Designing a minibinder against a MazG domain

The surface covered by the binder was largely helical, with an arginine-rich stretch beside a broad patch of aliphatic and aromatic side chains. It belonged to a MazG nucleotide pyrophosphohydrolase domain-containing protein from Coprobacillaceae. All complexes here were modeled, and all binding outcomes were predicted from those models rather than measured.

Target sequence: MDAHKRRKVRNIFDAIIWNAPELEKICKVWGNQHMLTIAMEECAELIQAVSKIKRNGSNPVDGEHLAEETADVLICICELFLMGYLNVDKTAKIFKEKVKRSMQRTQDYVKQLEEEAKYNGDL

Starting binder, 92 residues: QNPEEVESFLEEAIESGEDIEDRLEEIIEESGGEDDDAKDILEENKESLEELERLYEDFEKHGSLSRVGLLRLFLFFLFFFFLDDQVDELAQ

Modelled complex:
Amino acid sequence: MDAHKRRKVRNIFDAIIWNAPELEKICKVWGNQHMLTIAMEECAELIQAVSKIKRNGSNPVDGEHLAEETADVLICICELFLMGYLNVDKTAKIFKEKVKRSMQRTQDYVKQLEEEAKYNGDL
Amino acid sequence: QNPEEVESFLEEAIESGEDIEDRLEEIIEESGGEDDDAKDILEENKESLEELERLYEDFEKHGSLSRVGLLRLFLFFLFFFFLDDQVDELAQ
């Protein structure tokens, strides 16, 4: 990840860290059941935004829409933690394991492609 | 919250940040102080460690973290988790 992309990711985390008390307050005012419903709706909106990117390719309008729905889902995820539905330690351990597994699957796929290229090159 | 699990997570996150700091300082020293990217990352890493140390102090004082504190801990964990690979690339 280059320096510009790292700073942009850092800025998102800082925004969440700074606003976490206000997000907790929002959850308390509306109540957990309402916030869970919103989380479901925002996930559906993100799926729709991703579908548009797949259909139309990269473009400024669909990119802005994707960014909007991505921010909404990030907020909803943070609110699941703030409502107390998620154990941070367990989530972190699962996150590490899933990334490790994904990297291993990717390495295995790259090795498979390299072996296929070697075999096809011999033929 | 399970206080033993939270303390272990705080310690793991702090250790990760300290390891990254040490590796960045080594990179900067080997460059004769000329690696501006490593310097920028080091400054941000020090800011994150300072906040984590405050969270650890809050935990020691109260025996627990607030839900905001737990979320912040998780976010710092993610920050260090992603930095680990970047620092390895800089060292090469």

The binder laid its third helix across the hydrophobic patch, with the first helix near target V88 and A92 and the second facing target R6, R7 and R10. Every edit was made to the binder, starting from the best design so far.

Design 1 combined I41F, L70V and F77L, and predicted affinity decreased sharply. No reliable pose emerged. Binder I41 had rested against target R6, L70 against target V88, and F77 against target A92, F95 and K96. Shrinking two side chains on helix 3 may have loosened the packing, though the added bulk at 41 could also have mattered.

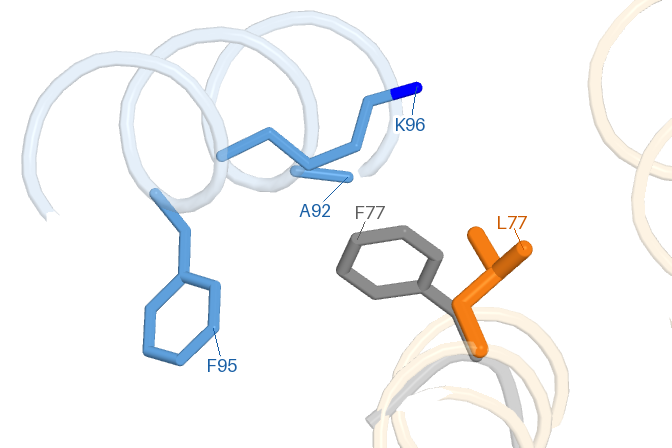
F77L overlaid on the earlier pose, with the old side chain gray, the new one orange, and target A92, F95 and K96 blue. Here and below, any dashes link polar atoms that lie close in one sampled model; a bond that most other predictions lack is treated as absent in the text.

With F9M, R72T and F79H, design 2 was predicted to bind far more weakly, and its placement was uncertain. Binder F9 had covered target V88, D89 and A92, while F79 lay against target R10 and F13. Threonine was probably too short to keep the hydrogen bond from R72 to the backbone of target I17.

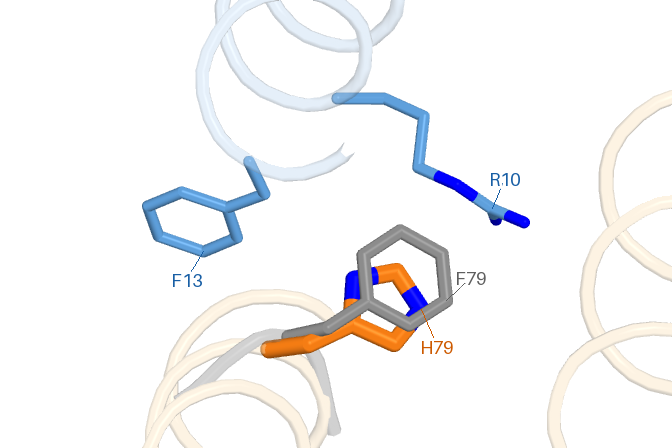
F79H overlaid on the earlier pose, beside target R10 and F13.

Design 3 carried D40Q, R67N and F76Y, and predicted binding was stronger. Binder Q40 gave up a salt bridge to target R7. N67 hydrogen-bonded to the backbone of target L82 where arginine had reached that of M83, and Y76 stayed on target I17, now joined by binder F79. These contacts did not clearly explain the gain. All three edits were carried forward.

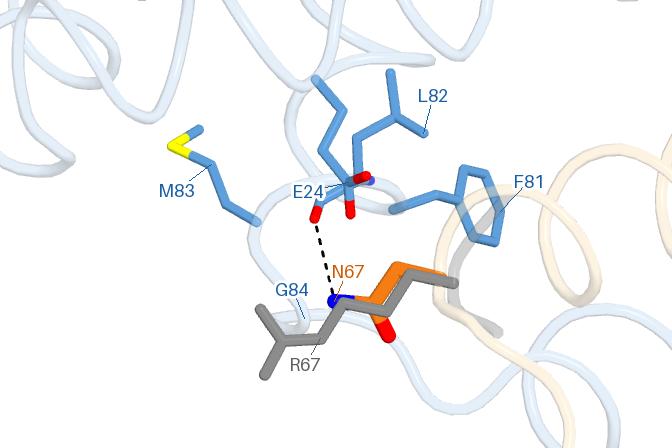
R67N near target L82, M83 and G84.

F9L and Q86E gave design 4, which underperformed in silico. Binder L9 touched the same target residues as F9, and E86 turned a hydrogen bond with target R6 into a salt bridge. However, binder F77 lost contact with target F95, so poorer hydrophobic packing may have outweighed the new charge pair.

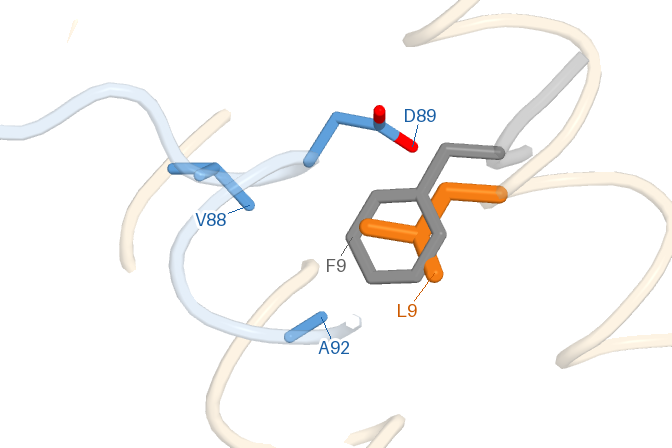
F9L beside target V88, D89 and A92.

Design 5 joined F9L to E44D and H62N, and predicted binding was reduced. Binder L9 no longer reached target D89, and the shorter acid at 44 paired with target R10 instead of R6. Binder I41 and F79 also lost packing, suggesting a looser fit along the arginines. Position 62 had no lasting target contact either way.

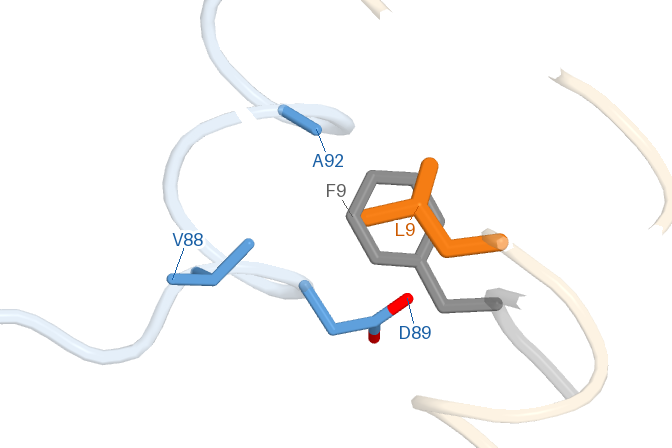
F9L with target V88, D89 and A92.

For design 6, with E5T, E47Q and V68I, predicted binding was essentially unchanged. Binder T5 replaced a like-charge approach to target D89 with a hydrogen bond, while I68 kept target P21 and E24 but lost A20. Q47 stayed clear of the target. Small gains and losses may have canceled, and the edits were not kept.

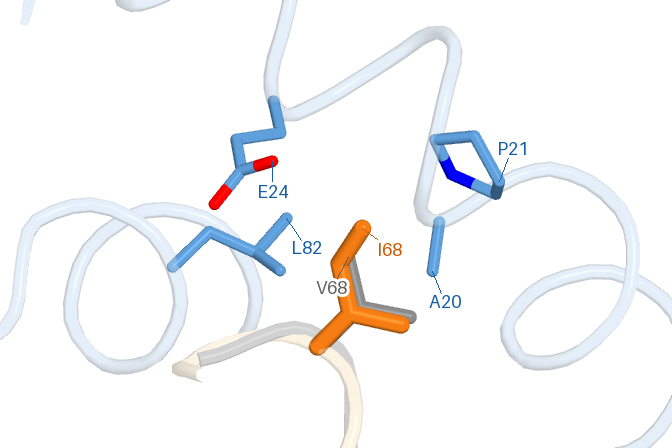
V68I near target A20, P21 and E24.

Q40E, L71W and Q86R made design 7, whose predicted affinity decreased greatly. The complex could not be modeled with confidence. Binder L71 had nestled among target C78, F81 and L82, where tryptophan may not have fitted. R86 also put a positive charge where glutamine had hydrogen-bonded to target R6.

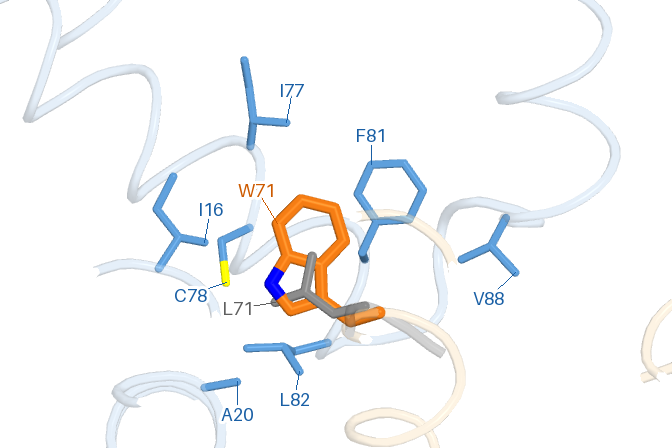
L71W among target I16, C78, F81 and L82.

Design 8 introduced N67M, L70D and E89M and performed about equally in silico, so it was set aside. Binder M67 traded a backbone hydrogen bond for packing across target L82, M83 and G84. D70 still touched target V88, now joined by binder L73, and M89 lost a glancing contact with target M1. Tolerance of an acid suggested that position 70 was partly exposed.

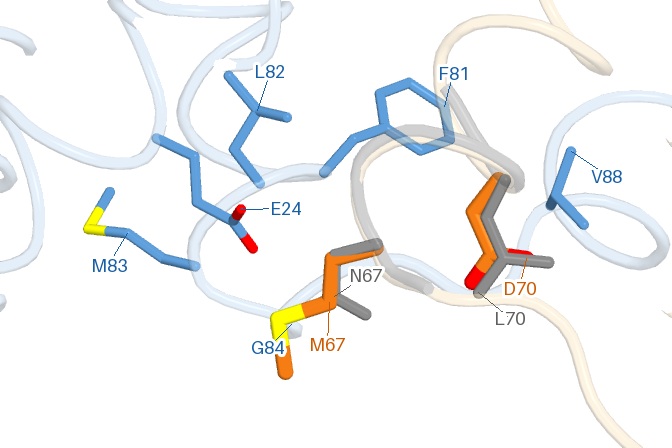
N67M and L70D near target L82, M83, G84 and V88.

With Q1D and L75M, design 9 was predicted to bind more tightly. Binder D1 formed new hydrogen bonds to target N87 and the backbone of V88, plausibly anchoring the binder's terminus. Flexible M75 kept target I16 and I17 but left F13. Elsewhere, binder L71 reached target I16 and binder E47 paired with target R10, although E44 lost its backbone hydrogen bond to that arginine. Both edits entered the best design so far.

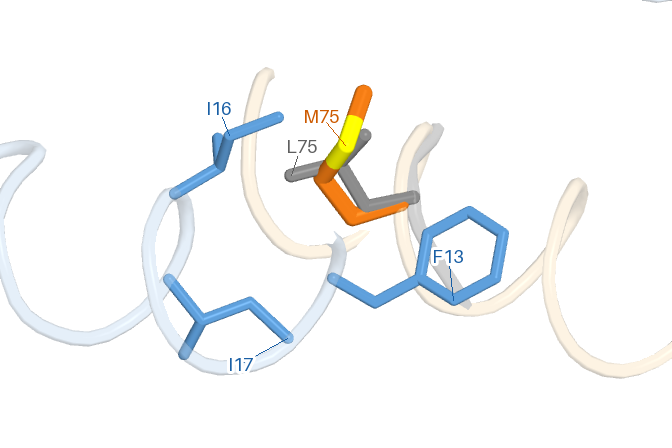
L75M beside target F13, I16 and I17.

Design 10 contained R72Y, F77L and Q86D, and predicted binding was much weaker, with no dependable pose. Tyrosine could hardly copy the way binder R72 reached the backbone of target I17, and leucine offered less surface to target A92, F95 and K96. Binder Q86 had no persistent contact to lose at this stage.

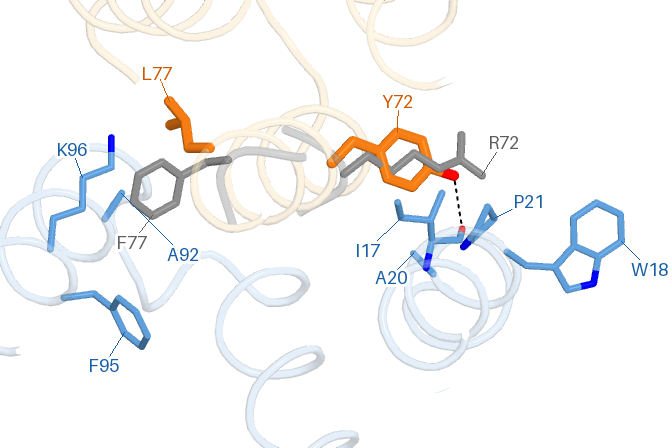
R72Y and F77L near target I17, A92, F95 and K96.

F9L, F74Y and L78M, in design 11, greatly reduced predicted binding and left the pose unresolved. Binder F74 had sat among target F81, V88, T91 and A92, where an added hydroxyl might have been costly to bury. Its neighbor on the helix, L78, had spanned target F13 and F95. The result could not be pinned on one edit.

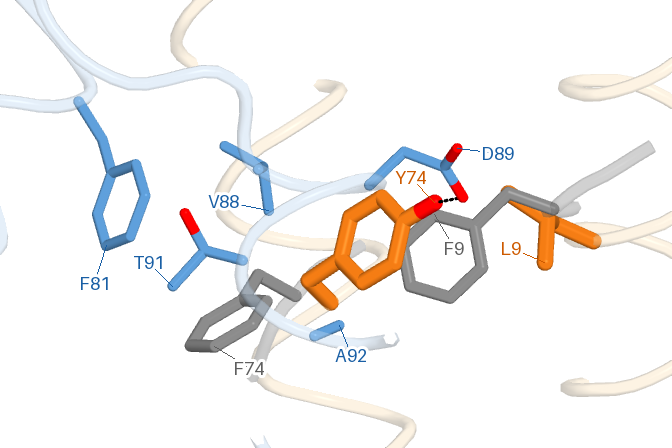
F74Y and F9L beside target F81, V88, D89, T91 and A92.

Design 12 brought E44F, S48T and E60K, and predicted affinity increased substantially. Binder E44 had touched only target R10, whereas F44 packed against R6, R7 and R10 and regained the backbone hydrogen bond. Arginine's long chain and flat charged end can both lie against an aromatic ring, which probably suited this spot. Binder T48 hydrogen-bonded to target R10, while K60 stayed off the interface. Binder D37 also paired with target R6, and Q40 reached target A3, although binder F82 left target F13 and F95. All three edits were retained.

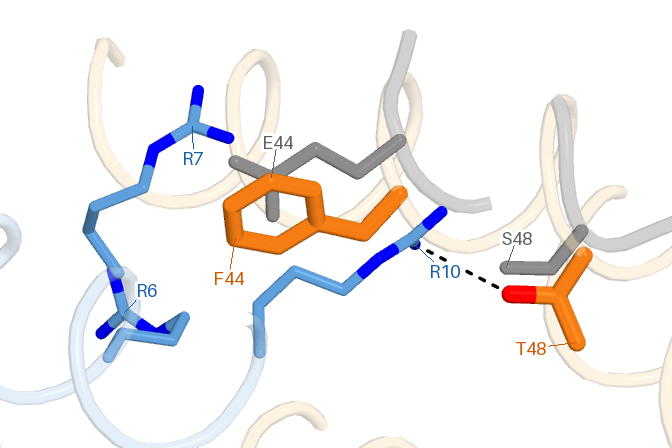
E44F and S48T beside target R6, R7 and R10.

Design 13, with F44K, V68M and F77L, underperformed by a wide margin in silico. Its pose was unreliable. Lysine put a positive charge facing three target arginines, and methionine may have crowded the spot binder V68 had filled beside target A20, P21 and E24. F77L had now accompanied repeated large predicted losses, though never alone.

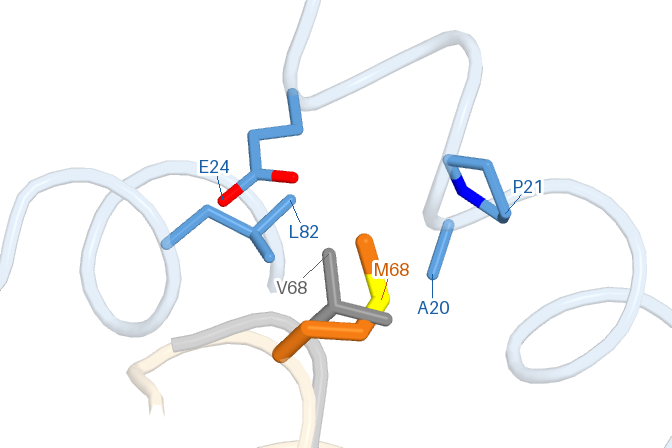
V68M near target A20, P21 and E24.

After E5D, F44Q and F74D, design 14 was predicted to bind much more weakly and had no settled placement. Binder E5 had been hydrogen-bonding to target N87, and F44Q removed the ring from the target arginines. F74D placed a charge in a mostly hydrophobic pocket, probably a severe penalty.

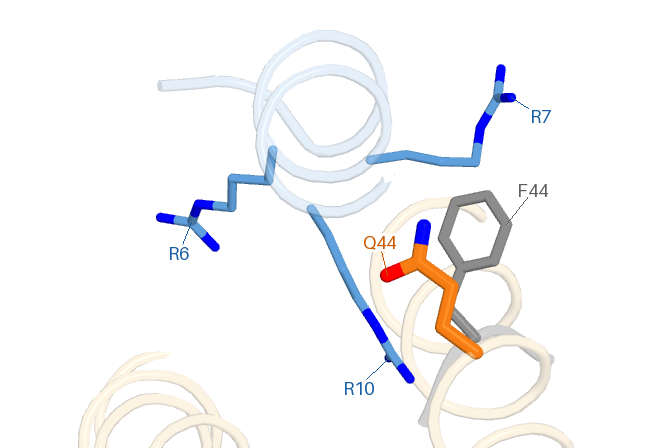
F44Q beside target R6, R7 and R10.

Design 15 combined S8R, E47S and E51Q, and predicted binding improved. Both binder glutamates had formed salt bridges with target R10. Afterward, S47 hydrogen-bonded to it, Q51 only grazed it and target I17, and binder R8 made no lasting contact. The contacts did not explain the gain, although thinning the acids on helix 2 might have eased repulsion within the binder. These edits were carried forward.

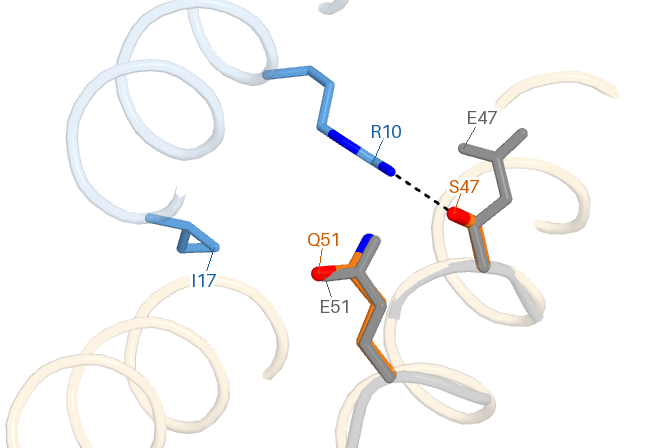
E51Q and E47S near target R10 and I17.

With D1A, F44Y and Q51G, design 16 showed a large decrease in predicted affinity. Binder A1 lost the hydrogen bond to target N87, and Y44 touched target R10 but no longer R6 or R7. Binder Q40 also left target A3. Glycine at 51 made no contact and may have destabilized helix 2. An aromatic ring at 44 was apparently not sufficient in this combination.

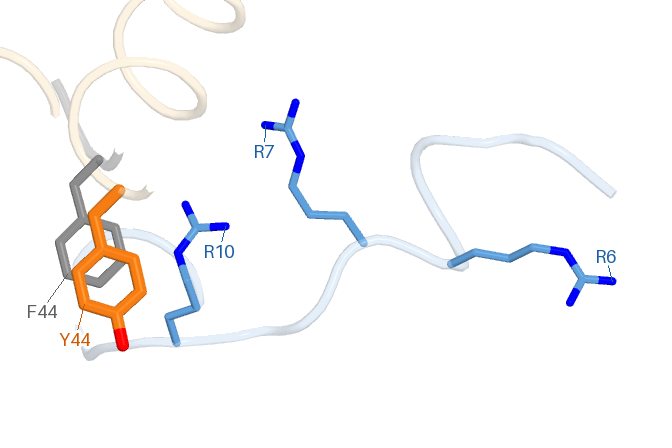
F44Y beside target R6, R7 and R10.

Design 15 was the best overall, with a confidently modeled interface and far stronger predicted binding than the start.

Final binder: DNPEEVERFLEEAIESGEDIEDRLEEIIEESGGEDDDAKQILEFNKSTLEQLERLYEDFKKHGSLSNVGLLRLFMYFLFFFFLDDQVDELAQ

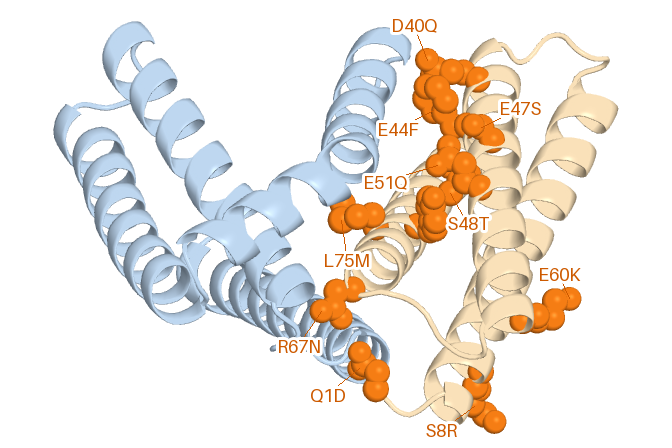
The final complex, with the target pale blue, the binder pale orange, and side chains that differed from the start as orange spheres.

The predictions favored a hydrophobic helix 3 across the target's nonpolar patch: binder L71 against target C78, F81 and L82, F74 against target F81 through A92, M75 and L78 near target F13, and F77 and F81 on target F95. Binder F9 extended this cover over target V88 and A92. At the arginine-rich edge, they favored phenylalanine at binder 44, supported by D37 and neutral polar residues at 40 and 47. Binder D1, N67 and R72 supplied hydrogen bonds around the rim.

They disfavored designs that replaced the rings at binder 9 or 77, made 74 more polar, enlarged 71, replaced R72, or brought positive charge toward the target arginines. More salt bridges did not reliably improve predicted binding. Because edits always came in groups, these preferences remained inferences about individual positions.